The target is bacterial 2-amino-4-hydroxy-6-hydroxymethyldihydropteridine pyrophosphokinase.

Target sequence: MPRVYVAIGGNIGEVKDNLARAVMAVDSLYSTKVTGVSHLYETAPVGGPAGQPVFLNGAIEVETGLSPRELLTALLEIERSLGRVREVVDGPRTVDLDVILWDGEIVEEADLVIPHPRMHKRGFVLVPLEELAGDSIHPILKKSISAILADLDDPGGVERHKGSFSPISELEKGKM

Starting minibinder: SEEQEKVYKLFFKIKKKMREFRRKKRELKGKETEEEKRKRKEELAEIRLQFFELEDLAEENGVNPEKFDDVFKRQ

Modelled complex:
């Protein structure tokens, strides 16, 4: 089974709970298992008004028997389900789920581009991804994720969010 | 500006390469050996690398590189 990496993030509502719900939903998909979860990281909103909520970003490692199109469709449904409850028109999303890497595959289809076209410029993607896939090779740049991150001029003020991120533990706390 | 126009002209050249690549891929779907598939993957990687380099050039010349994302979003 291929190793798949998905970026996760959000900045509205109960962000940690929403990310935990998203990860567990991915783990429940047909022929799919979450095999790794990064720490969460705080990033400042770029160009936004003062006082905007910080983003929480992370990455997950996934094993799946789904095709890239099937996984993307499932991820969009998970986003819609969680965003429908807390979505603000034209506002920030409750949860973003983006396919970043699919082993060494290069995919170019309608609305489905792997590796993600901008991952190599985004500290909020690369920093959590390095925890899970630092030695993985970007199939276009021919460089490891760690090397790409090391060469990044401006990683964007990415700071570790306190504590570990355990989706099961988060959902148990939120019910109390 | 003349530099910005050169950035856009280069973008349209690379976009044309991507369209031609997609057409060839559709015509050969299901007809390629594993070695031919690998060569197509490398061809795609080269086109994608050219887009990365173009986006860096665009930023250097005040052109928003996100305007080039439409090549990847065939809505």
């Amino acid at each position: 089974m291929p190793r798949v990496y998905v970026a996760i993030g959000g900045n509205i509502g109960e962000v940690k709970d929403n990310l935990a719900r998203a990860v567990m939903a991915v783990d429940s998909l047909y022929s799919t298992k979450v095999t790794g979860v990064s720490h969460l990281y705080e990033t400042a909103p770029v160009g936004g008004p003062a006082g905007q909520p910080v983003f929480l970003n992370g990455a997950i490692e996934v094993e799946t028997g789904l095709s890239p199109r099937e996984l993307l469709t499932a991820l969009l449904e998970i986003e819609r389900s969680l965003g429908r409850v807390r979505e603000v028109v034209d506002g920030p999303r409750t949860v973003d789920l983006d396919v970043i890497l699919w082993d060494g595959e290069i995919v170019e289809e309608a609305d489905l581009v792997i590796p993600h076209p901008r991952m190599h410029k985004r500290g909020f993607v690369l920093v959590p991804l390095e925890e899970l896939a630092g030695d993985s090779i970007h199939p276009i740049l021919k460089k490891s994720i760690s090397a790409i991150l090391a060469d990044l001029d401006d990683p964007g003020g990415v700071e570790r969010h306190k504590g570990s991120f355990s989706p099961i533990s988060e959902l148990e706390k939120g019910k109390m | 500006s003349e530099e910005q126009e050169k950035v856009y002209k280069l973008f349209f050249k690379i976009k044309k390469k991507m369209r031609e690549f997609r057409r060839k891929k559709r015509e050969l779907k299901g007809k390629e050996t594993e070695e031919e598939k690998r060569k197509r993957k490398e061809e795609l990687a080269e086109i994608r690398l050219q887009f990365f380099e173009l986006e860096d050039l665009a930023e250097e010349n005040g052109v928003n590189p996100e305007k080039f994302d439409d090549v990847f979003k065939r809505q």

Every structure and every effect on binding described here is a computed prediction, not a measurement.

With F52Y, the predicted effect on binding is favorable. The binder's F52, on helix 2, sits against the target's H120, H138, I140 and L141, and tyrosine keeps those neighbors while the binder's A45 also comes to rest on I140. The patch seems to suit an aromatic ring with a polar edge, although no new hydrogen bond appears to explain the gain. F52Y becomes the baseline.

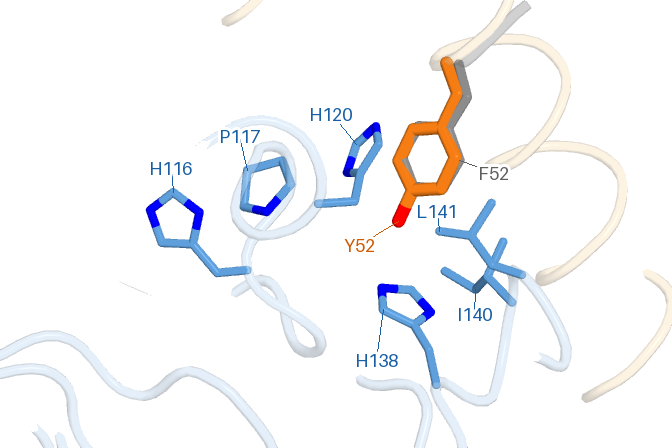
F52Y, with the old side chain in gray, the new one in orange, and target residues including H120, H138, I140 and L141 in blue. Only one of the repeated predictions is pictured each time, with dashes for its possible hydrogen bonds; the text goes by what most predictions agree on, which may be fewer bonds.

The M18Q/A45L/R48I variant is modelled as a severely impaired binder. On helix 1, Q18 stays against the target's E108 and adds a hydrogen bond to it. On helix 2, L45 only grazes the target's I140, and I48 leans on I140 but gives up the arginine's salt bridge to target E108 and its hydrogen bond to the target's P115 backbone. The binder shifts, picking up contacts elsewhere while its K41 leaves target G104 and I106. Lost polar anchors or extra bulk at position 45 could be responsible, and none of these mutations is kept.

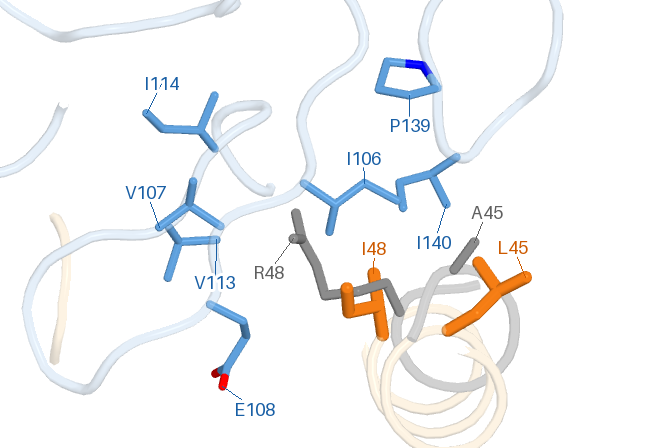
R48I and A45L near the target's E108, V113 and I140.

The D56K/D69E/F72Y variant is predicted to underperform the baseline. D56 on helix 2 pairs with the target's K121, whereas lysine brings a like charge and finds no stable partner. On helix 3, E69 touches the target's R118 without the aspartate's salt bridge, and Y72 keeps target V113 and P117 but loses E108. The binder moves, and its E55 takes up K121. The charge reversal is a plausible culprit, but it is not tested alone. The baseline stands.

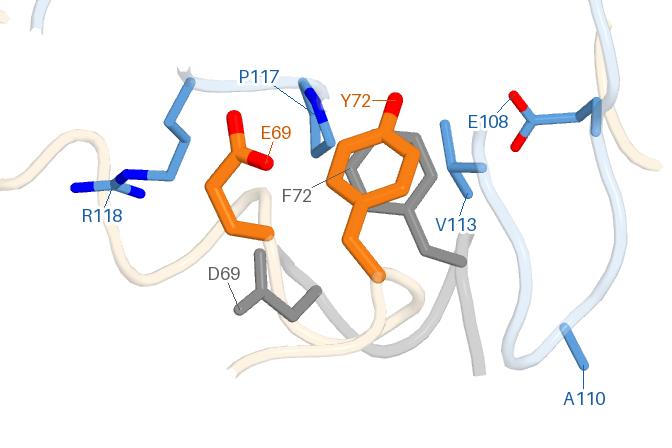
F72Y and D69E with the target's E108, V113, P117 and R118.

Under L44F, computed binding to the target is worse. The helix 2 leucine rests on the target's I106 and E108, and the larger ring reaches V113 as well. Helix 1 also engages E108, with F21 against it and K25 bonding to both its backbone and its carboxylate. In exchange, the binder's K41 loses target G104 and I106, and its A45 comes off target I140. Those losses apparently outweigh the gains in this background, so the baseline keeps its leucine.

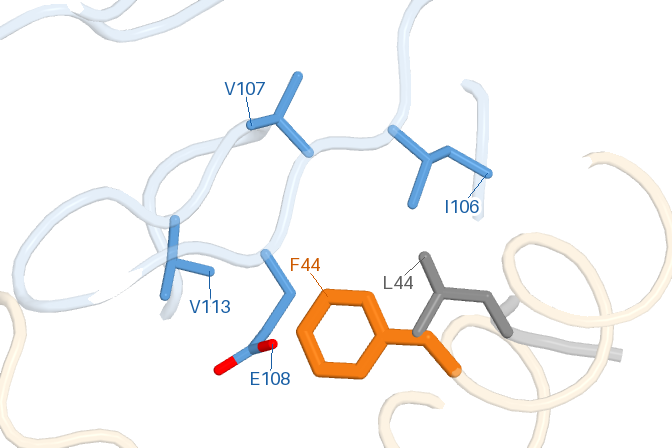
L44F beside the target's I106, V107, E108 and V113.

Predicted affinity for E36V shows a steep decline from the baseline. Neither glutamate nor valine at this helix 2 position has a lasting contact with the target, yet the binder adopts a different pose. Valine is a poorer helix former and might disturb the fold, but the local contacts do not explain the result. E36 stays.

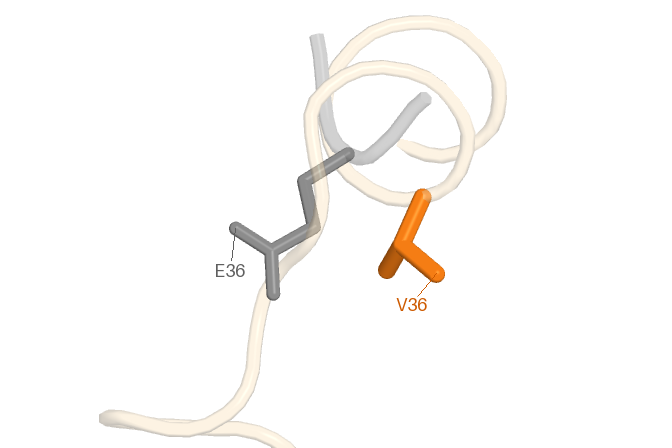
E36V, with no target residue close enough to be drawn.

Looking at L44F/R48M/K73Y, the computed verdict on binding is favorable. F44 again adds the target's V113 to I106 and E108, with the same gains at binder F21 and K25 and the same losses at K41 and A45. M48 trades the arginine's polar links to target E108 and P115 for nonpolar contact with V113 and P117, while keeping I140. In the binder's terminal loop, K73 only brushed the target's D111, whereas Y73 lies against P117.

Since L44F alone is unfavorable, the gain must depend on R48M, K73Y or both. One reading is that a flexible methionine beside the phenylalanine makes a continuous hydrophobic surface over the target's V113 and P117. All three mutations enter the baseline.

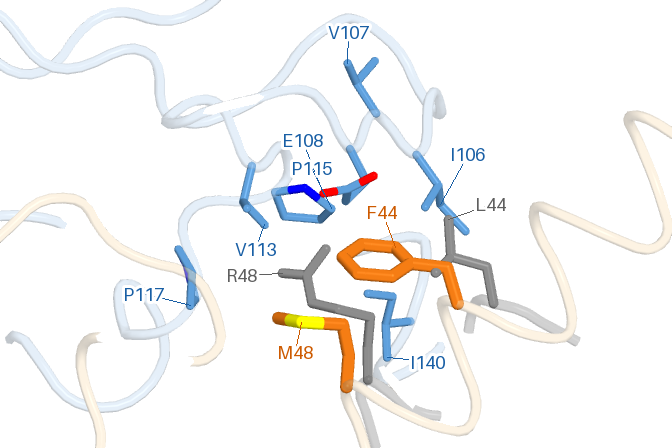
R48M and L44F with the target's I106, E108, V113, P117 and I140.

F51D/D56S/E66Y comes out as an impaired binder in the prediction. F51 on helix 2 only skims the target's P117 and R118, and aspartate there gains a salt bridge to R118. S56, however, gives up the bridge to target K121, and Y66 on helix 3 is about as marginal as the glutamate it replaces. The binder's E55 gains contacts with target H120 and K121, while its M18 leaves E108. Removing D56 again accompanies a decline, which suggests that its charge matters without proving it. The variant is dropped.

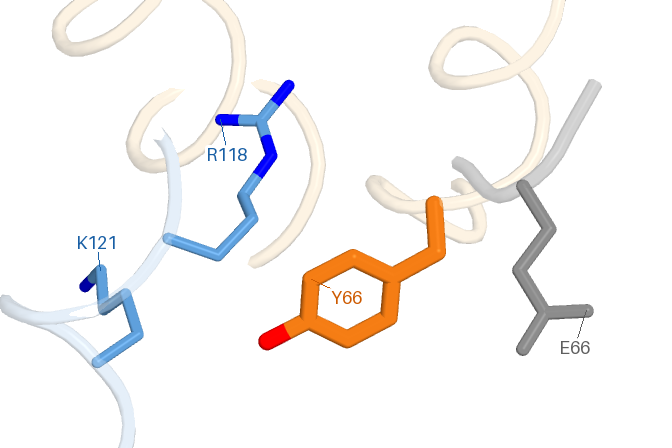
E66Y near the target's R118 and K121.

The D69Q variant's modelled binding parallels the baseline. Glutamine still lies against the target's R118 but cannot form the aspartate's salt bridge. That charge pair therefore seems dispensable, perhaps because the cost of shedding water offsets much of its attraction. With nothing gained, D69 remains.

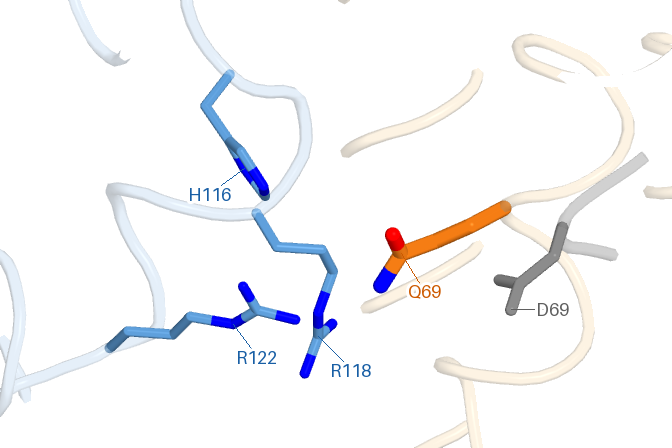
D69Q with the target's H116, R118 and R122.

Under R38E, predicted binding is essentially unaffected. This helix 2 position has no persistent partner on the target with either side chain, which fits its tolerance of a full charge reversal. The mutation is not carried forward.

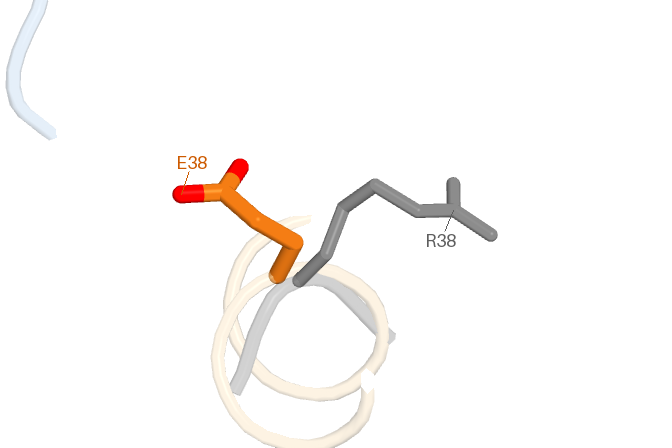
R38E, with no target residue near enough to show.

For R74G, expected affinity makes no real departure from the baseline. The arginine, in the terminal loop, has only a glancing contact with the target's D111, and glycine has no stable one. The neighboring Y73 also comes off the target's P117 at no evident cost, so that contact is probably not essential. The baseline retains R74.

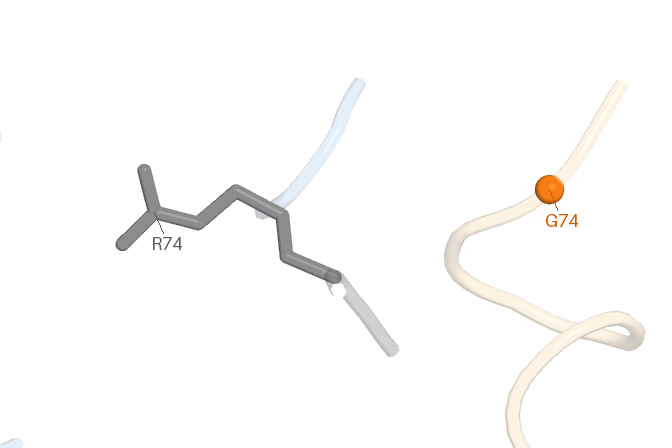
R74G, with the old binder laid onto the new pose and no target residue close enough to be drawn.

With E55L, the predicted verdict on binding is favorable. The helix 2 glutamate both lies along the target's R118 and forms a salt bridge with it. Leucine keeps the packing without the charge, and the binder's F51 now settles onto target P117. An arginine offers an aliphatic stem as well as a charged tip, and covering it with a nonpolar side chain may be worth more here than pairing with it, especially as the binder's D69 already supplies a counter-charge. E55L joins the baseline.

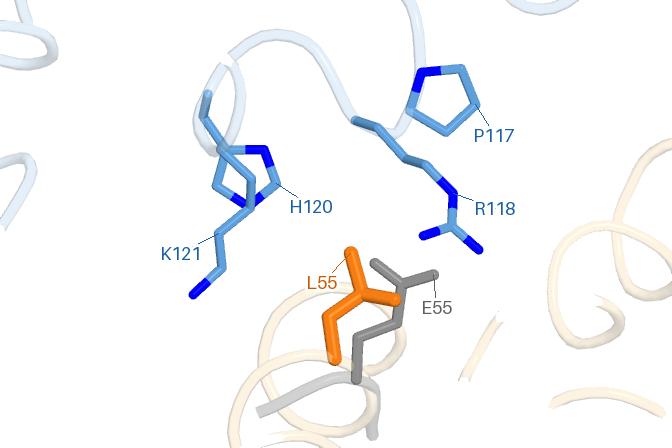
E55L among the target's P117, R118, H120 and K121.

The L49D/Y52I/E59Y variant is computed to be a much weaker binder. All three mutations are on helix 2. L49 covers the target's I140, which aspartate hardly reaches. I52 keeps target H120, I140 and L141 but loses the ring's contact with H138, and Y59 merely rests on target K121 where glutamate made a salt bridge. A charge beside a hydrophobic patch, a smaller side chain within it and a lost ion pair could each hurt, and their shares cannot be separated. None is kept.

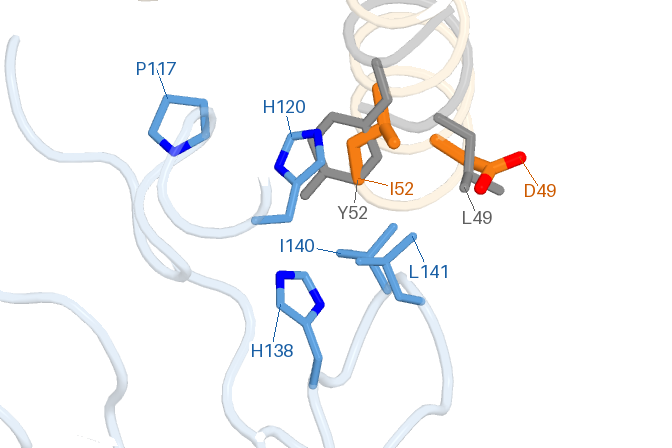
Y52I and L49D with the target's H120, H138, I140 and L141.

Modelled binding of F44E/F51Y/D69G falls short of the baseline. E44 holds on to the target's I106 but loses E108 and V113, Y51 only grazes target P117, and G69 lets go of target R118. As the binder shifts, its F21 and K25 leave E108, and K25 turns to the I106 backbone. Given that D69Q removes the same salt bridge harmlessly, I suspect the carboxylate at position 44, close to the acidic E108 and to nonpolar side chains, though glycine could also loosen helix 3. The baseline is unchanged.

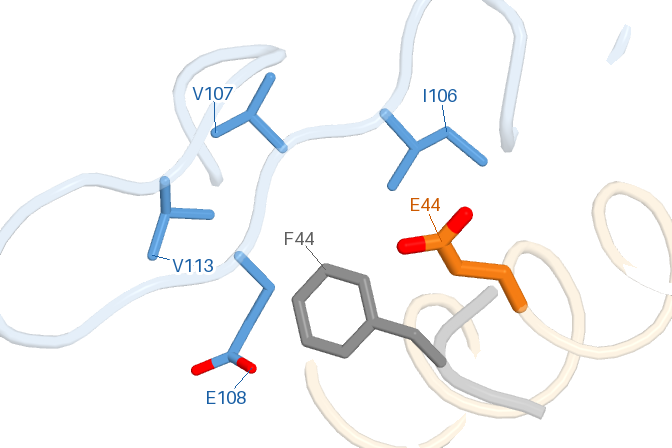
F44E beside the target's I106, V107, E108 and V113.

Under K31Q, computed binding stays about the same. The position is in a binder loop, and neither lysine nor glutamine makes a sustained contact with the target, so the interface has little to lose or gain. K31 is retained.

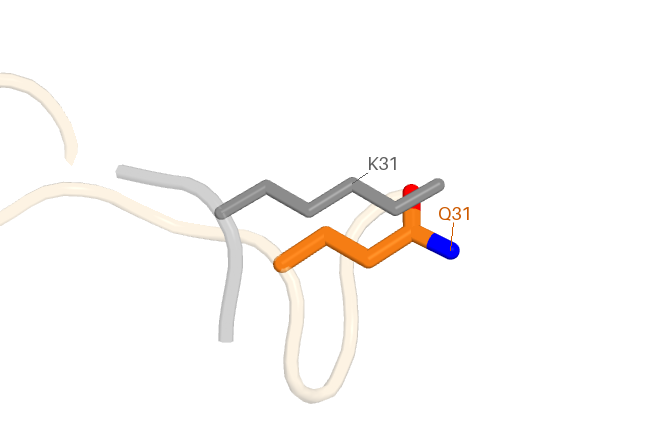
K31Q, with no target residue within drawing distance.

Predicted affinity for F51Y on its own is level with the baseline. Either ring lies on the target's P117, and although the backbone hydrogen bond between the binder's P65 and target R118 disappears, there is no clear net cost. This makes F51Y a less likely cause of the decline with F44E/F51Y/D69G. The baseline keeps phenylalanine.

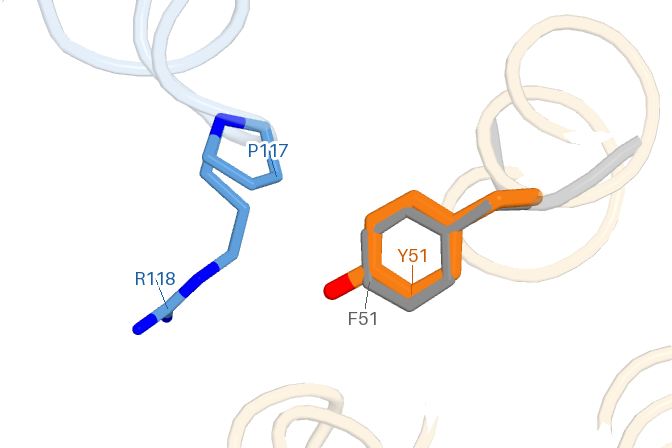
F51Y next to the target's P117 and R118.

Looking at D69F, the modelled effect on binding is neutral. Phenylalanine replaces the salt bridge with packing against the target's P117 and R118, and the binder's E66 takes over as the arginine's partner. Meanwhile binder M48 loses target V113, F51 loses P117 and L55 loses R118. The ring seems to redistribute contacts more than add to them, and it is not adopted.

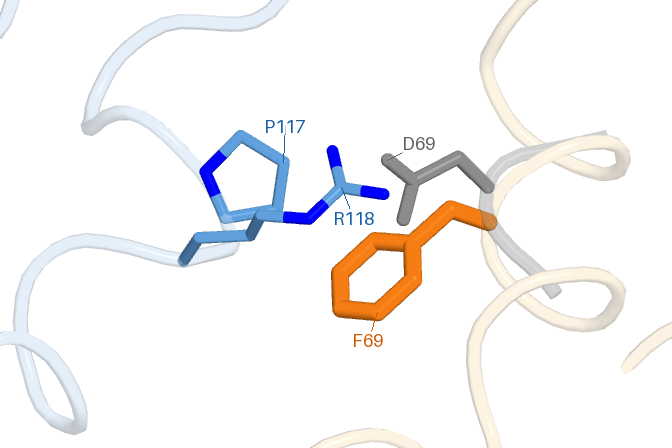
D69F with the target's P117 and R118.

The K6E/P65S/F72Y variant is predicted to be an improved binder. Position 6, on helix 1, has no stable target contact before or after. On helix 3, S65 keeps the proline's backbone hydrogen bond to the target's R118 and adds one from its side chain, while Y72 sits on target V113 and P117 as phenylalanine did. Some packing slips, with binder M18, M48 and F51 leaving target E108, V113 and P117 respectively. The serine's bond is the most visible explanation, but no variant isolates it. F72Y has now appeared in both a losing and a winning combination, so its own effect is unknown. All three mutations are kept.

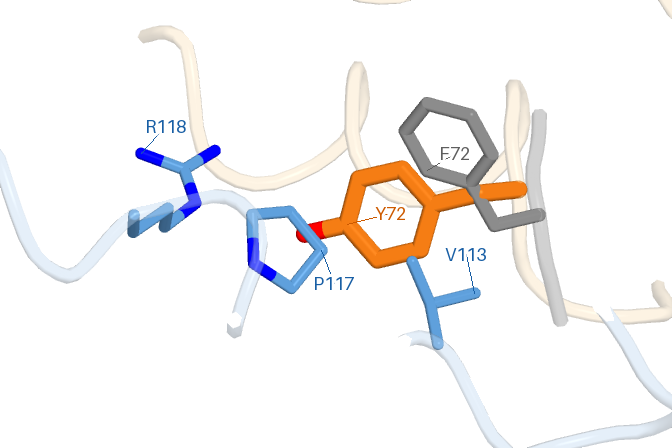
F72Y with the target's V113, P117 and R118.

That variant is the best design overall. It carries K6E/L44F/R48M/F52Y/E55L/P65S/F72Y/K73Y and is predicted to bind far better than the starting design, with a confidently modelled interface.

Final sequence: SEEQEEVYKLFFKIKKKMREFRRKKRELKGKETEEEKRKRKEEFAEIMLQFYELLDLAEENGVNSEKFDDVYYRQ

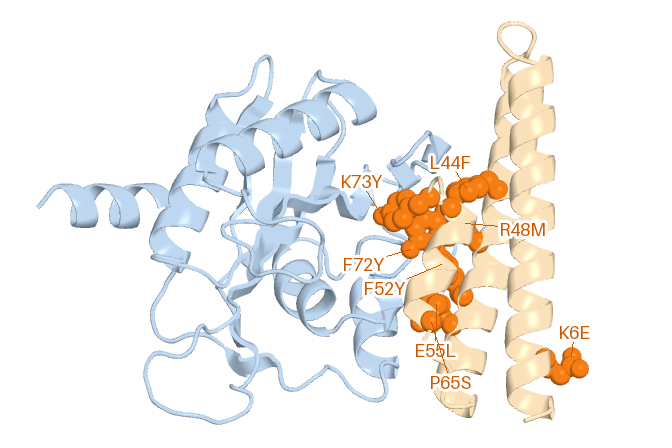
The whole final complex, with the target in pale blue, the binder in pale orange, and side chains that differ from the start as orange spheres.

What the predictions favor against this target is a largely hydrophobic face on helix 2, bordered by polar partners. An aromatic ring at binder position 52, tyrosine in preference to phenylalanine, covers the target's P117, H120, H138, I140 and L141. The binder's small A45 and nonpolar M48 and L49 gather around target I140. Its F44 spans target I106, E108 and V113, but is favored only in the company of M48 and Y73, the latter ending up against target D111. A ring at binder position 72 covers target V113 and P117, and leucine at 55 suits the target's R118 better than glutamate does.

Around that face, the favored design meets the target's acidic E108 with R22 and K25, supported by the F21 ring, and the target's E105 with K41. The binder's acidic D56 and E59 pair with target K121, and its S65 hydrogen bonds to target R118. Binder position 69 is permissive, accepting glutamine or phenylalanine in place of its salt bridge, and the single mutations tried at 31, 38, 51 and 74 make little difference.

The predictions argue against putting acids at binder positions 44 or 49, removing the ring at 52, giving up the acids facing target K121, or combining a bulkier residue at 45 with isoleucine at 48, though all of these lessons come from variants with several mutations. They also strongly disfavor valine at 36, a reminder that a residue with no lasting target contact can still change how the whole binder is modelled to sit.